A surface that mixes aliphatic side chains with exposed backbone and scattered charges poses an awkward problem, since a binder must cover the nonpolar groups without stranding polar ones away from water. Such a site was presented here to a 91-residue minibinder by the ATP-binding protein of an ABC transporter from the Terrabacteria group. All structures and binding effects described were computed, and none was measured.

Target sequence: MKIELRHFSKTLKKRSVLTDVSYTFNDGAIYGLYGINGSGKTMLLRAMAGLIHATNGEVLVNDKILHKDIDFSPETGILIENMSLLPQYSAFENLKILGKIQHVANDADIENTLKAVGLEANIHEPVVKDFSLGMRQKLNIAQAVFEDQKIILLDEPTNGLDTDSVSKCIKLLRKLRDEGKLIVVATHVAEDMKKLADVQLHIVEGKIESTERVSVG

Starting binder sequence: MDREEKIERVKKEVREEFKKNVGKAIEKAKKKGKTIEDGIRELYKKIFKKIMKEVFPELFKDDDSDDFSLLYKIRYVVRVTFANAYMDFLK

Predicted starting complex, target first:
């Protein structure tokens, strides 16, 4: 899997939110986006997911042009904002329902994913309407990864998580990277970024200001 | 019509398209020697394409807000609404 931006720009009305962004994201790595609020991190994730149209330039996913050859990124798990999951169902039931369409994840896959995000005590109870903010965030991460998604795009996935849950999230994402996934994470938490990203991209005023490949070690 | 009302219209359209077409989708899969699940996946692709190419653009054509996360939300809404319709059908 590969995502390529070619001179990608996005202007909203009279305000440029992404300016001439060119970069290639490859599988088997975790890319961390950092910068201040409003720098363009979330908009860049939206661009890669096919959730915004370019003003100029293009985005390619496996050499197919978004909004020309394909409408959305294929095989992509996305967490960009909180979504209303099915509040009357358990964590397991939510993923079981979502999994009915692709028919890729079996029950063991669902259970193992829920355990990996730290919901092992809450697989079948309670229903989601009774979840804490942290529990909802864990389930949101699980829905982005439980179906063998090849591309994983996460905006602030550690928000609402305690320290132990952050560690589990990082461990899960590193495991998925080792399995060959393409992972892009936006986070403002420097400690999480340091532990998570193989490549850090500094986003400033809608541009990739700098990139840094972090030493393995 | 506000954004939430438009989202409810998308949900309604998904449910109506599912109900209208599920029988034919299953019959078509059966005729090709494929599973019910294969037929449902093809139906999902067809409905998703109709929503994103026909329904969503018309409903939101005058939406000039700076919030483009709407496509992501609609994609998720279509998926969940379809899954619920399918679960109800299996009952």
């Amino acid at each position: 899997m590969k995502i390529e931006l070619r001179h990608f720009s996005k202007t909203l009305k009279k305000r440029s939110v992404l300016t001439d962004v060119s970069y290639t994201f490859n599988d088997g790595a975790i890319y961390g986006l950092y910068g201040i609020n409003g720098s363009g991190k979330t908009m860049l994730l939206r661009a890669m997911a096919g959730l915004i149209h370019a003003t100029n330039g293009e985005v390619l996913v496996n050499d197919k042009i978004l909004h020309k050859d394909i409408d959305f990124s294929p095989e992509t798990g996305i967490l960009i904002e909180n979504m209303s999951l099915l509040p009357q169902y358990s964590a397991f039931e939510n993923l079981k329902i979502l999994g009915k369409i692709q028919h890729v994840a079996n029950d063991a896959d669902i259970e193992n994913t829920l355990k990996a995000v730290g919901l092992e005590a809450n697989i079948h109870e309670p229903v989601v309407k009774d979840f804490s903010l942290g529990m909802r965030q864990k389930l949101n991460i699980a829905q982005a990864v439980f179906e063998d998604q090849k591309i994983i795009l996460l905006d602030e996935p550690t928000n609402g998580l305690d320290t132990d849950s952050v560690s589990k999230c990082i461990k899960l994402l590193r495991k998925l990277r080792d399995e060959g996934k393409l992972i892009v994470v936006a986070t403002h938490v420097a400690e999480d970024m340091k532990k998570l990203a193989d490549v850090q991209l500094h986003i400033v005023e809608g541009k990739i200001e700098s990139t840094e490949r972090v030493s393995v070690g | 019509m506000d954004r939430e009302e438009k989202i409810e219209r998308v949900k309604k359209e998904v449910r109506e398209e599912f109900k209208k077409n599920v029988g034919k989708a299953i019959e078509k899969a059966k005729k090709k020697g494929k599973t019910i699940e294969d037929g449902i996946r093809e139906l999902y692709k067809k409905i998703f394409k109709k929503i994103m190419k026909e329904v969503f653009p018309e409903l939101f054509k005058d939406d000039d807000s700076d919030d483009f996360s709407l496509l992501y939300k609609i994609r998720y809404v279509v998926r969940v609404t379809f899954a619920n319709a399918y679960m109800d059908f299996l009952k």

The binder engaged the target mainly through its second and third helices. Each trial introduced replacements into the reference, meaning the best binder up to that point.

Binding was first examined for Y76->F, and the predicted result was a large gain over the starting design. On helix 3, tyrosine had lain against target M83, S84 and L85; phenylalanine left M83 and reached L86 and L98. Removing the hydroxyl probably suited the ring to these leucine-rich surroundings, although contacts also shifted elsewhere, including a new salt bridge from binder D64 to target K13. This variant became the reference.

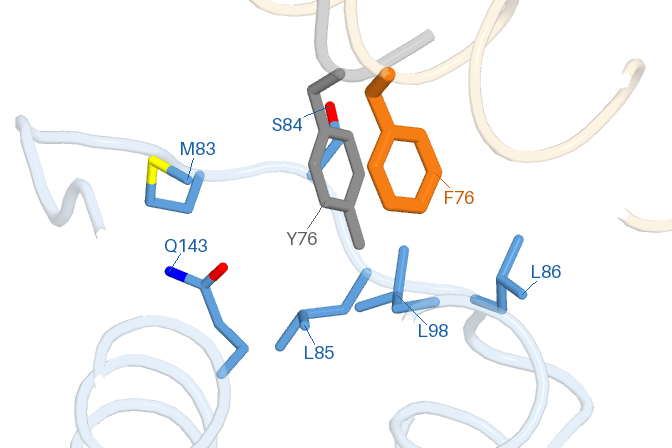
Y76->F beside target M83, S84, L85, L86 and L98, with the old side chain gray, the new one orange and target residues blue. Throughout, dashed lines are the polar contacts of just the one model drawn; the discussion ignores those that don't recur across predictions.

The predicted effect of D66->W with R79->S on affinity was strongly detrimental. Loop residue D66 had formed a salt bridge with target K13, while R79 on helix 3 had paired with target E147 and hydrogen-bonded to the backbone of L98. The variant could not be placed reliably on the target. Losing both charges was a plausible cause, but their shares could not be separated.

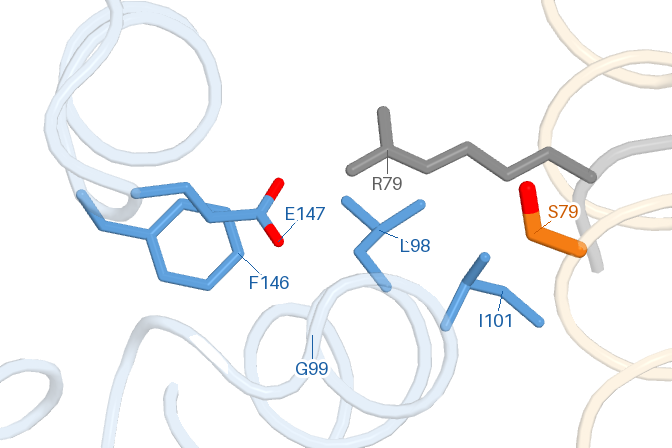
R79->S near target L98, I101 and E147.

Together, K49->N and F76->Y sharply reduced computed affinity. On helix 2, asparagine scarcely reached target D71, against which lysine had rested. The restored tyrosine hydrogen-bonded to the backbone of target S84 but lost L85 and L86. Given the first trial, the returning hydroxyl was the likelier cause.

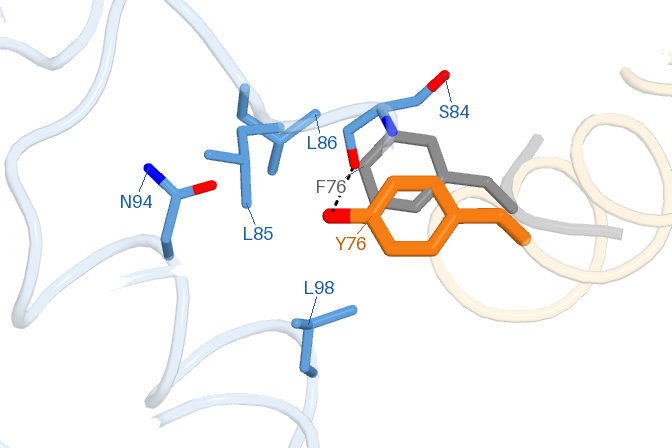
F76->Y among target S84, L85, L86 and L98.

For A83->L with L90->T, modelled binding showed a large loss relative to the reference. On helix 3, A83 had sat against target I97, whereas L90 had only grazed target K100. No dependable complex emerged, so crowding by the larger leucine at position 83 remained a conjecture.

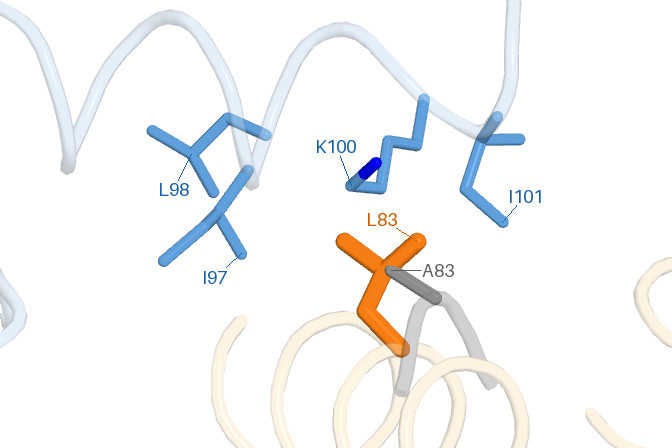
A83->L near target I97, L98, K100 and I101.

Little effect on affinity was expected from K49->S. Serine exchanged the lysine's packing against target D71 for a hydrogen bond to the same residue, suggesting that a long cationic side chain was dispensable here. The reference kept its lysine.

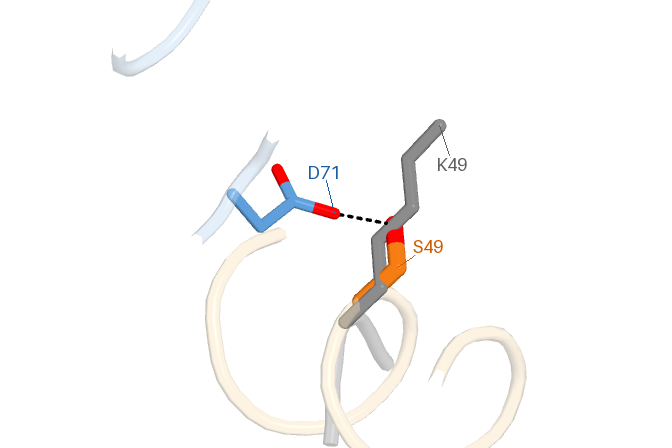
K49->S beside target D71.

The D67->E replacement was approximately neutral for predicted affinity. Aspartate in this loop had no persistent partner, whereas the longer glutamate formed a salt bridge with target K10 and hydrogen bonds with H53. These gains may have been offset, because binder D64, F68 and F76 lost contact with target K13, L12 and L98, respectively. The replacement was not retained.

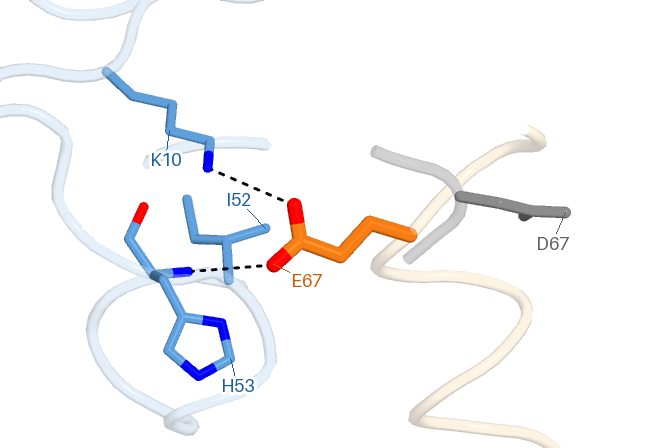
D67->E near target K10, I52 and H53, with the old binder superposed on the new pose.

When Y44->L, D66->W, M87->E and L90->Q were combined, computed binding fell far below the reference. Binder Y44 had contacted target I101, D66 had paired with target K13, and M87 and, marginally, L90 had met target K100. With several parts of the interface altered and no credible pose obtained, the loss could not be assigned to one replacement.

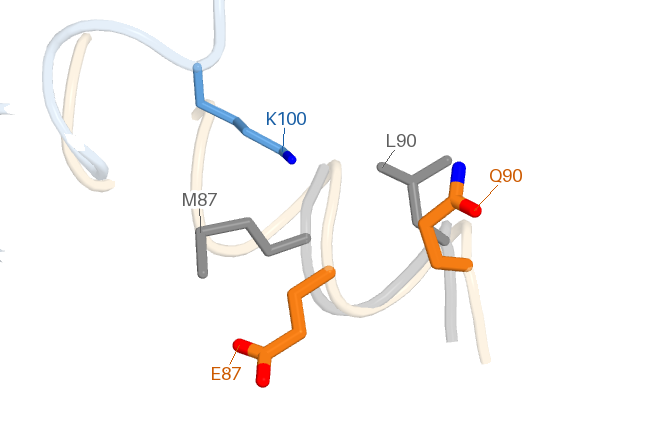
M87->E and L90->Q near target K100, with the variant superposed on the earlier design's pose.

For L71->R, the predicted effect on affinity was negligible. Leucine on helix 3 had rested against target L51, which arginine only brushed, and the salt bridge from binder D64 to target K13 disappeared. Neither contact seemed decisive in this reference, which was left unchanged.

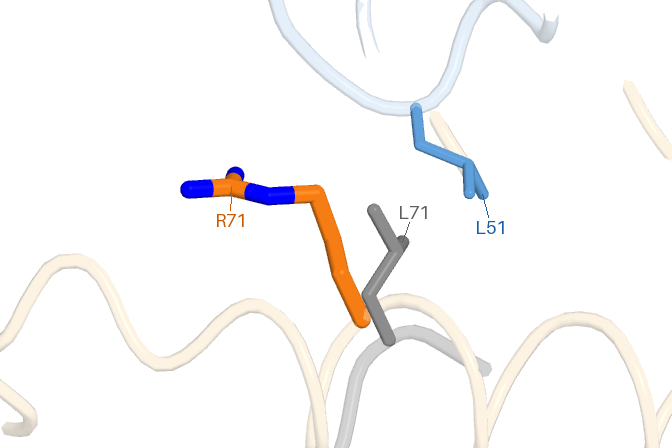
L71->R beside target L51.

The E37->Q and K53->R replacements enhanced predicted affinity. Both lay on helix 2. Glutamine preserved the contact with target H103 and added a hydrogen bond to the backbone of I101; its amide can donate to a carbonyl, as glutamate's carboxylate cannot. Arginine maintained the lysine's salt bridge with target D71. The new bond offered a reasonable explanation, though neither change was tested alone, and both were carried forward.

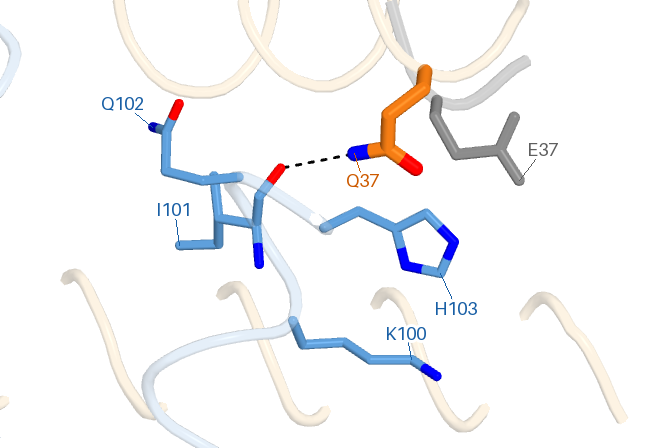
E37->Q alongside target K100, I101, Q102 and H103.

Binding was next computed for K6->V, R79->K, V80->A and N84->L, and the result was a gain over the reference. Lysine kept the salt bridge with target E147 and the packing against L98, but lost the arginine's backbone hydrogen bond. Alanine still met target L86, and leucine settled against target I97, which asparagine had hardly reached. Position 6, on helix 1, had no lasting contact before or after. Elsewhere, binder F56 gained target L51 and I52. Better nonpolar fit may have accounted for the gain, and all four replacements entered the reference.

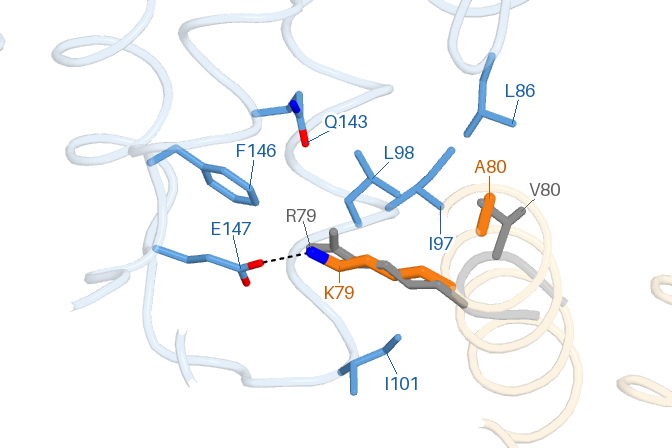
R79->K and V80->A among target L86, I97, L98 and E147.

No appreciable effect on affinity was predicted for M52->L with M87->V. Leucine reached target F72, where methionine had lacked a stable contact, while the shorter valine kept target K100 but lost I97. Binder F76 also parted from target L86. The packing changes apparently balanced, and the pair was not adopted.

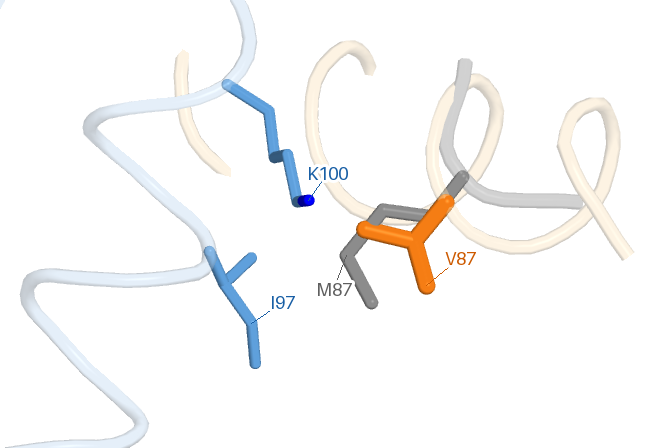
M87->V beside target I97 and K100.

The L71->M replacement reduced modelled affinity. Both side chains lay against target L51, so the local contact did not explain the decline. Binder F56, however, lost target L51, I52 and H53, suggesting that methionine disturbed neighbouring packing. The tolerated arginine had been tried before F56 gained its hold on that leucine and isoleucine.

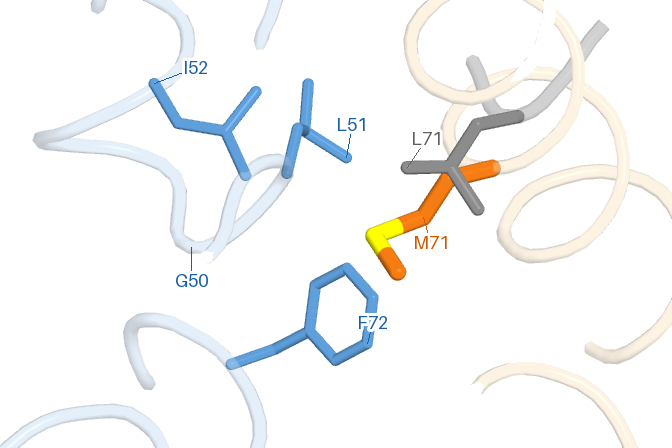
L71->M near target G50, L51, I52 and F72.

For R41->E, F56->Q, F76->Y and A80->E, the binding prediction was a loss relative to the reference. Binder E41 lacked the arginine's hydrogen bond to the backbone of target Q102, and Q56 gave up most of the ring's packing on target L51, I52, H53 and H67. Binder Y76 hydrogen-bonded to target I78 and Q143 but left L86 and L98, while E80 brought a charge against target L86. The new polar bonds seemingly failed to repay the lost nonpolar contact.

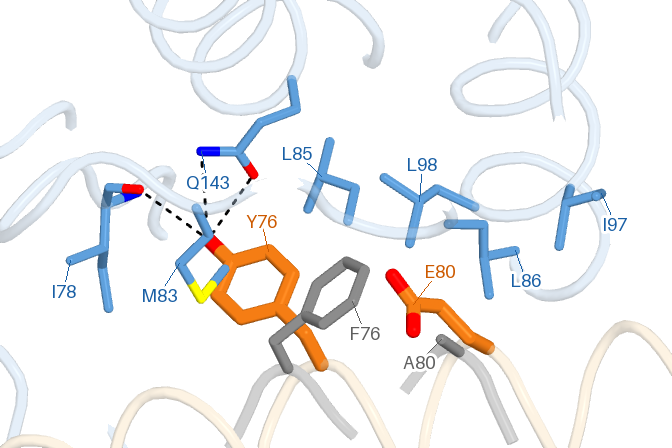
F76->Y and A80->E among target I78, M83, L85, L86, L98 and Q143.

The computed effect of Y44->Q with F48->P on affinity was severely detrimental. Glutamine retained the contact with target I101 and added a hydrogen bond to Q102, but proline abandoned the aromatic contact with target F72. Lacking an amide hydrogen, proline may also have distorted helix 2, consistent with the loss of contacts farther along it at binder F56.

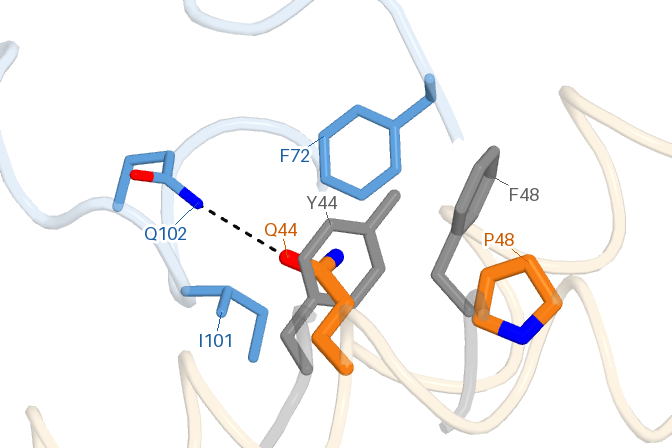
Y44->Q and F48->P near target F72, I101 and Q102.

In combination, F48->G, R53->Y, F56->Y and K79->L lowered predicted affinity. Binder positions 48 and 56 both disengaged from the target. Y53 offered target D71 a hydrogen bond in place of a salt bridge, and L79 touched target L98 and I101 but could not pair with E147. Lost aromatic packing and lost charge pairing could each have contributed.

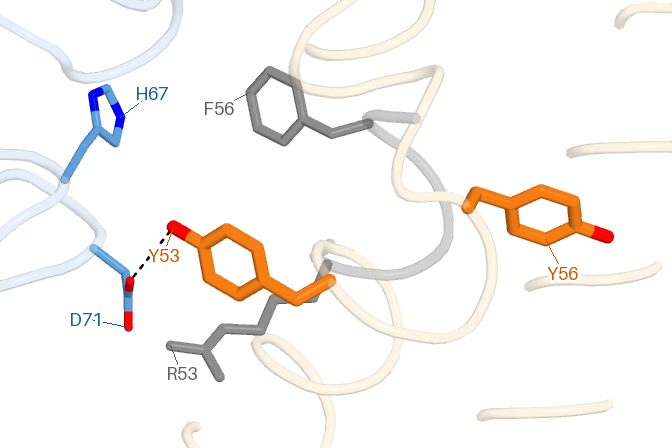
F56->Y and R53->Y near target H67 and D71, with the old binder superposed on the new pose.

Binding was modelled for R41->K, D64->E, F68->H and K79->I, and the result was a large loss. Binder K41 still touched target Q102 without the backbone hydrogen bond, and position 64 remained peripheral. The more polar H68 kept target L12, M43 and R46 but lost I52, while I79 forfeited the salt bridge with target E147. Removing the charge at position 79 thus again accompanied a decline, though never in isolation.

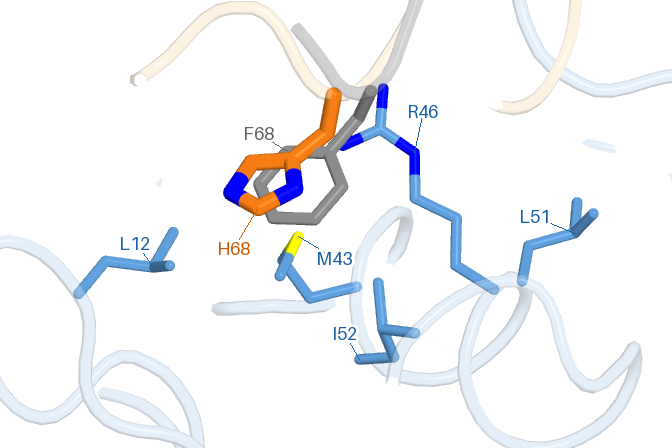
F68->H among target L12, M43, R46 and I52.

Essentially no effect on affinity was expected from D88->E. Neither acid at this helix 3 position made sustained contact with the target, and the reference retained aspartate.

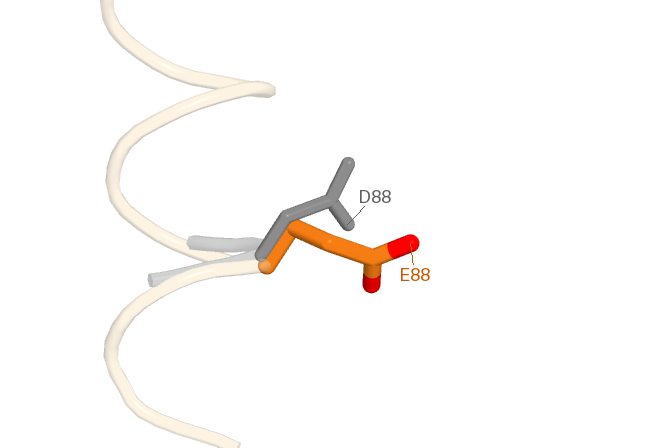
D88->E, with no target residue near enough to be drawn.

The K45->Y replacement weakened predicted binding. On helix 2, lysine had only skimmed target F72, and tyrosine gained a hydrogen bond to target Q102. Meanwhile binder Y72 lost its contacts with target L79 and E81 and its bond to the backbone of I80, which may have cost more than the new bond supplied.

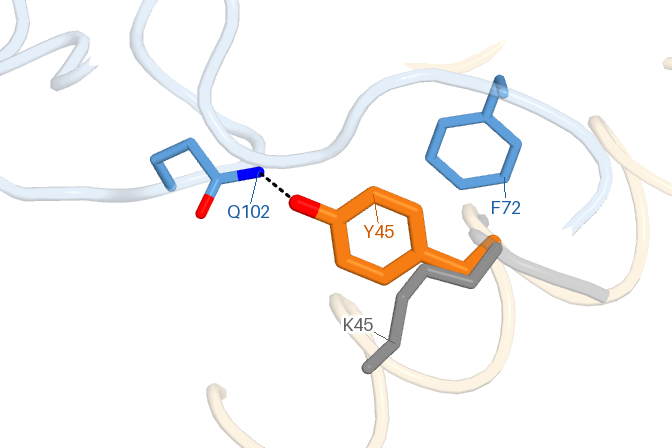
K45->Y near target F72 and Q102.

The best design overall was therefore that of the tenth trial, carrying K6->V, E37->Q, K53->R, Y76->F, R79->K, V80->A and N84->L. It was predicted to bind far better than the starting design, with a confidently modelled interface.

Final binder sequence: MDREEVIERVKKEVREEFKKNVGKAIEKAKKKGKTIQDGIRELYKKIFKKIMREVFPELFKDDDSDDFSLLYKIRFVVKATFALAYMDFLK

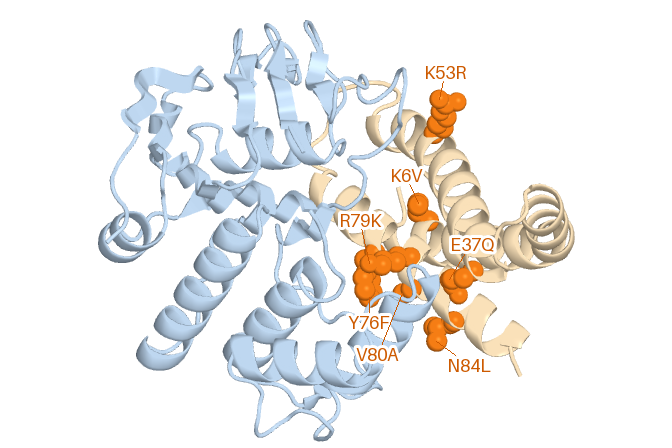
The final complex, with the target pale blue, the binder pale orange and side chains that differ from the start shown as orange spheres.

The predictions favored an aromatic core bordered by specific polar contacts. The clearest preference was for phenylalanine over tyrosine at binder position 76, facing target L85, L86 and L98. Binder F48, F56, F68 and Y72 supplied further rings, the last also bonding to target backbone, while Y44, A80, A83 and L84 covered the target's L86, I97 and I101. On the evidence of combined replacements, the favored polar groups were cations at binder positions 79 and 53, opposite target E147 and D71, and hydrogen-bond donors at 37 and 41 for the backbone of target K100 to Q102. Methionine at 71 and tyrosine at 45 were individually disfavored. So were combinations that put proline or glycine at 48, tryptophan at 66, leucine at 83, an uncharged residue at 79 or more polar side chains at 56 and 68. An added hydrogen bond or salt bridge often brought no predicted benefit when established packing was lost with it.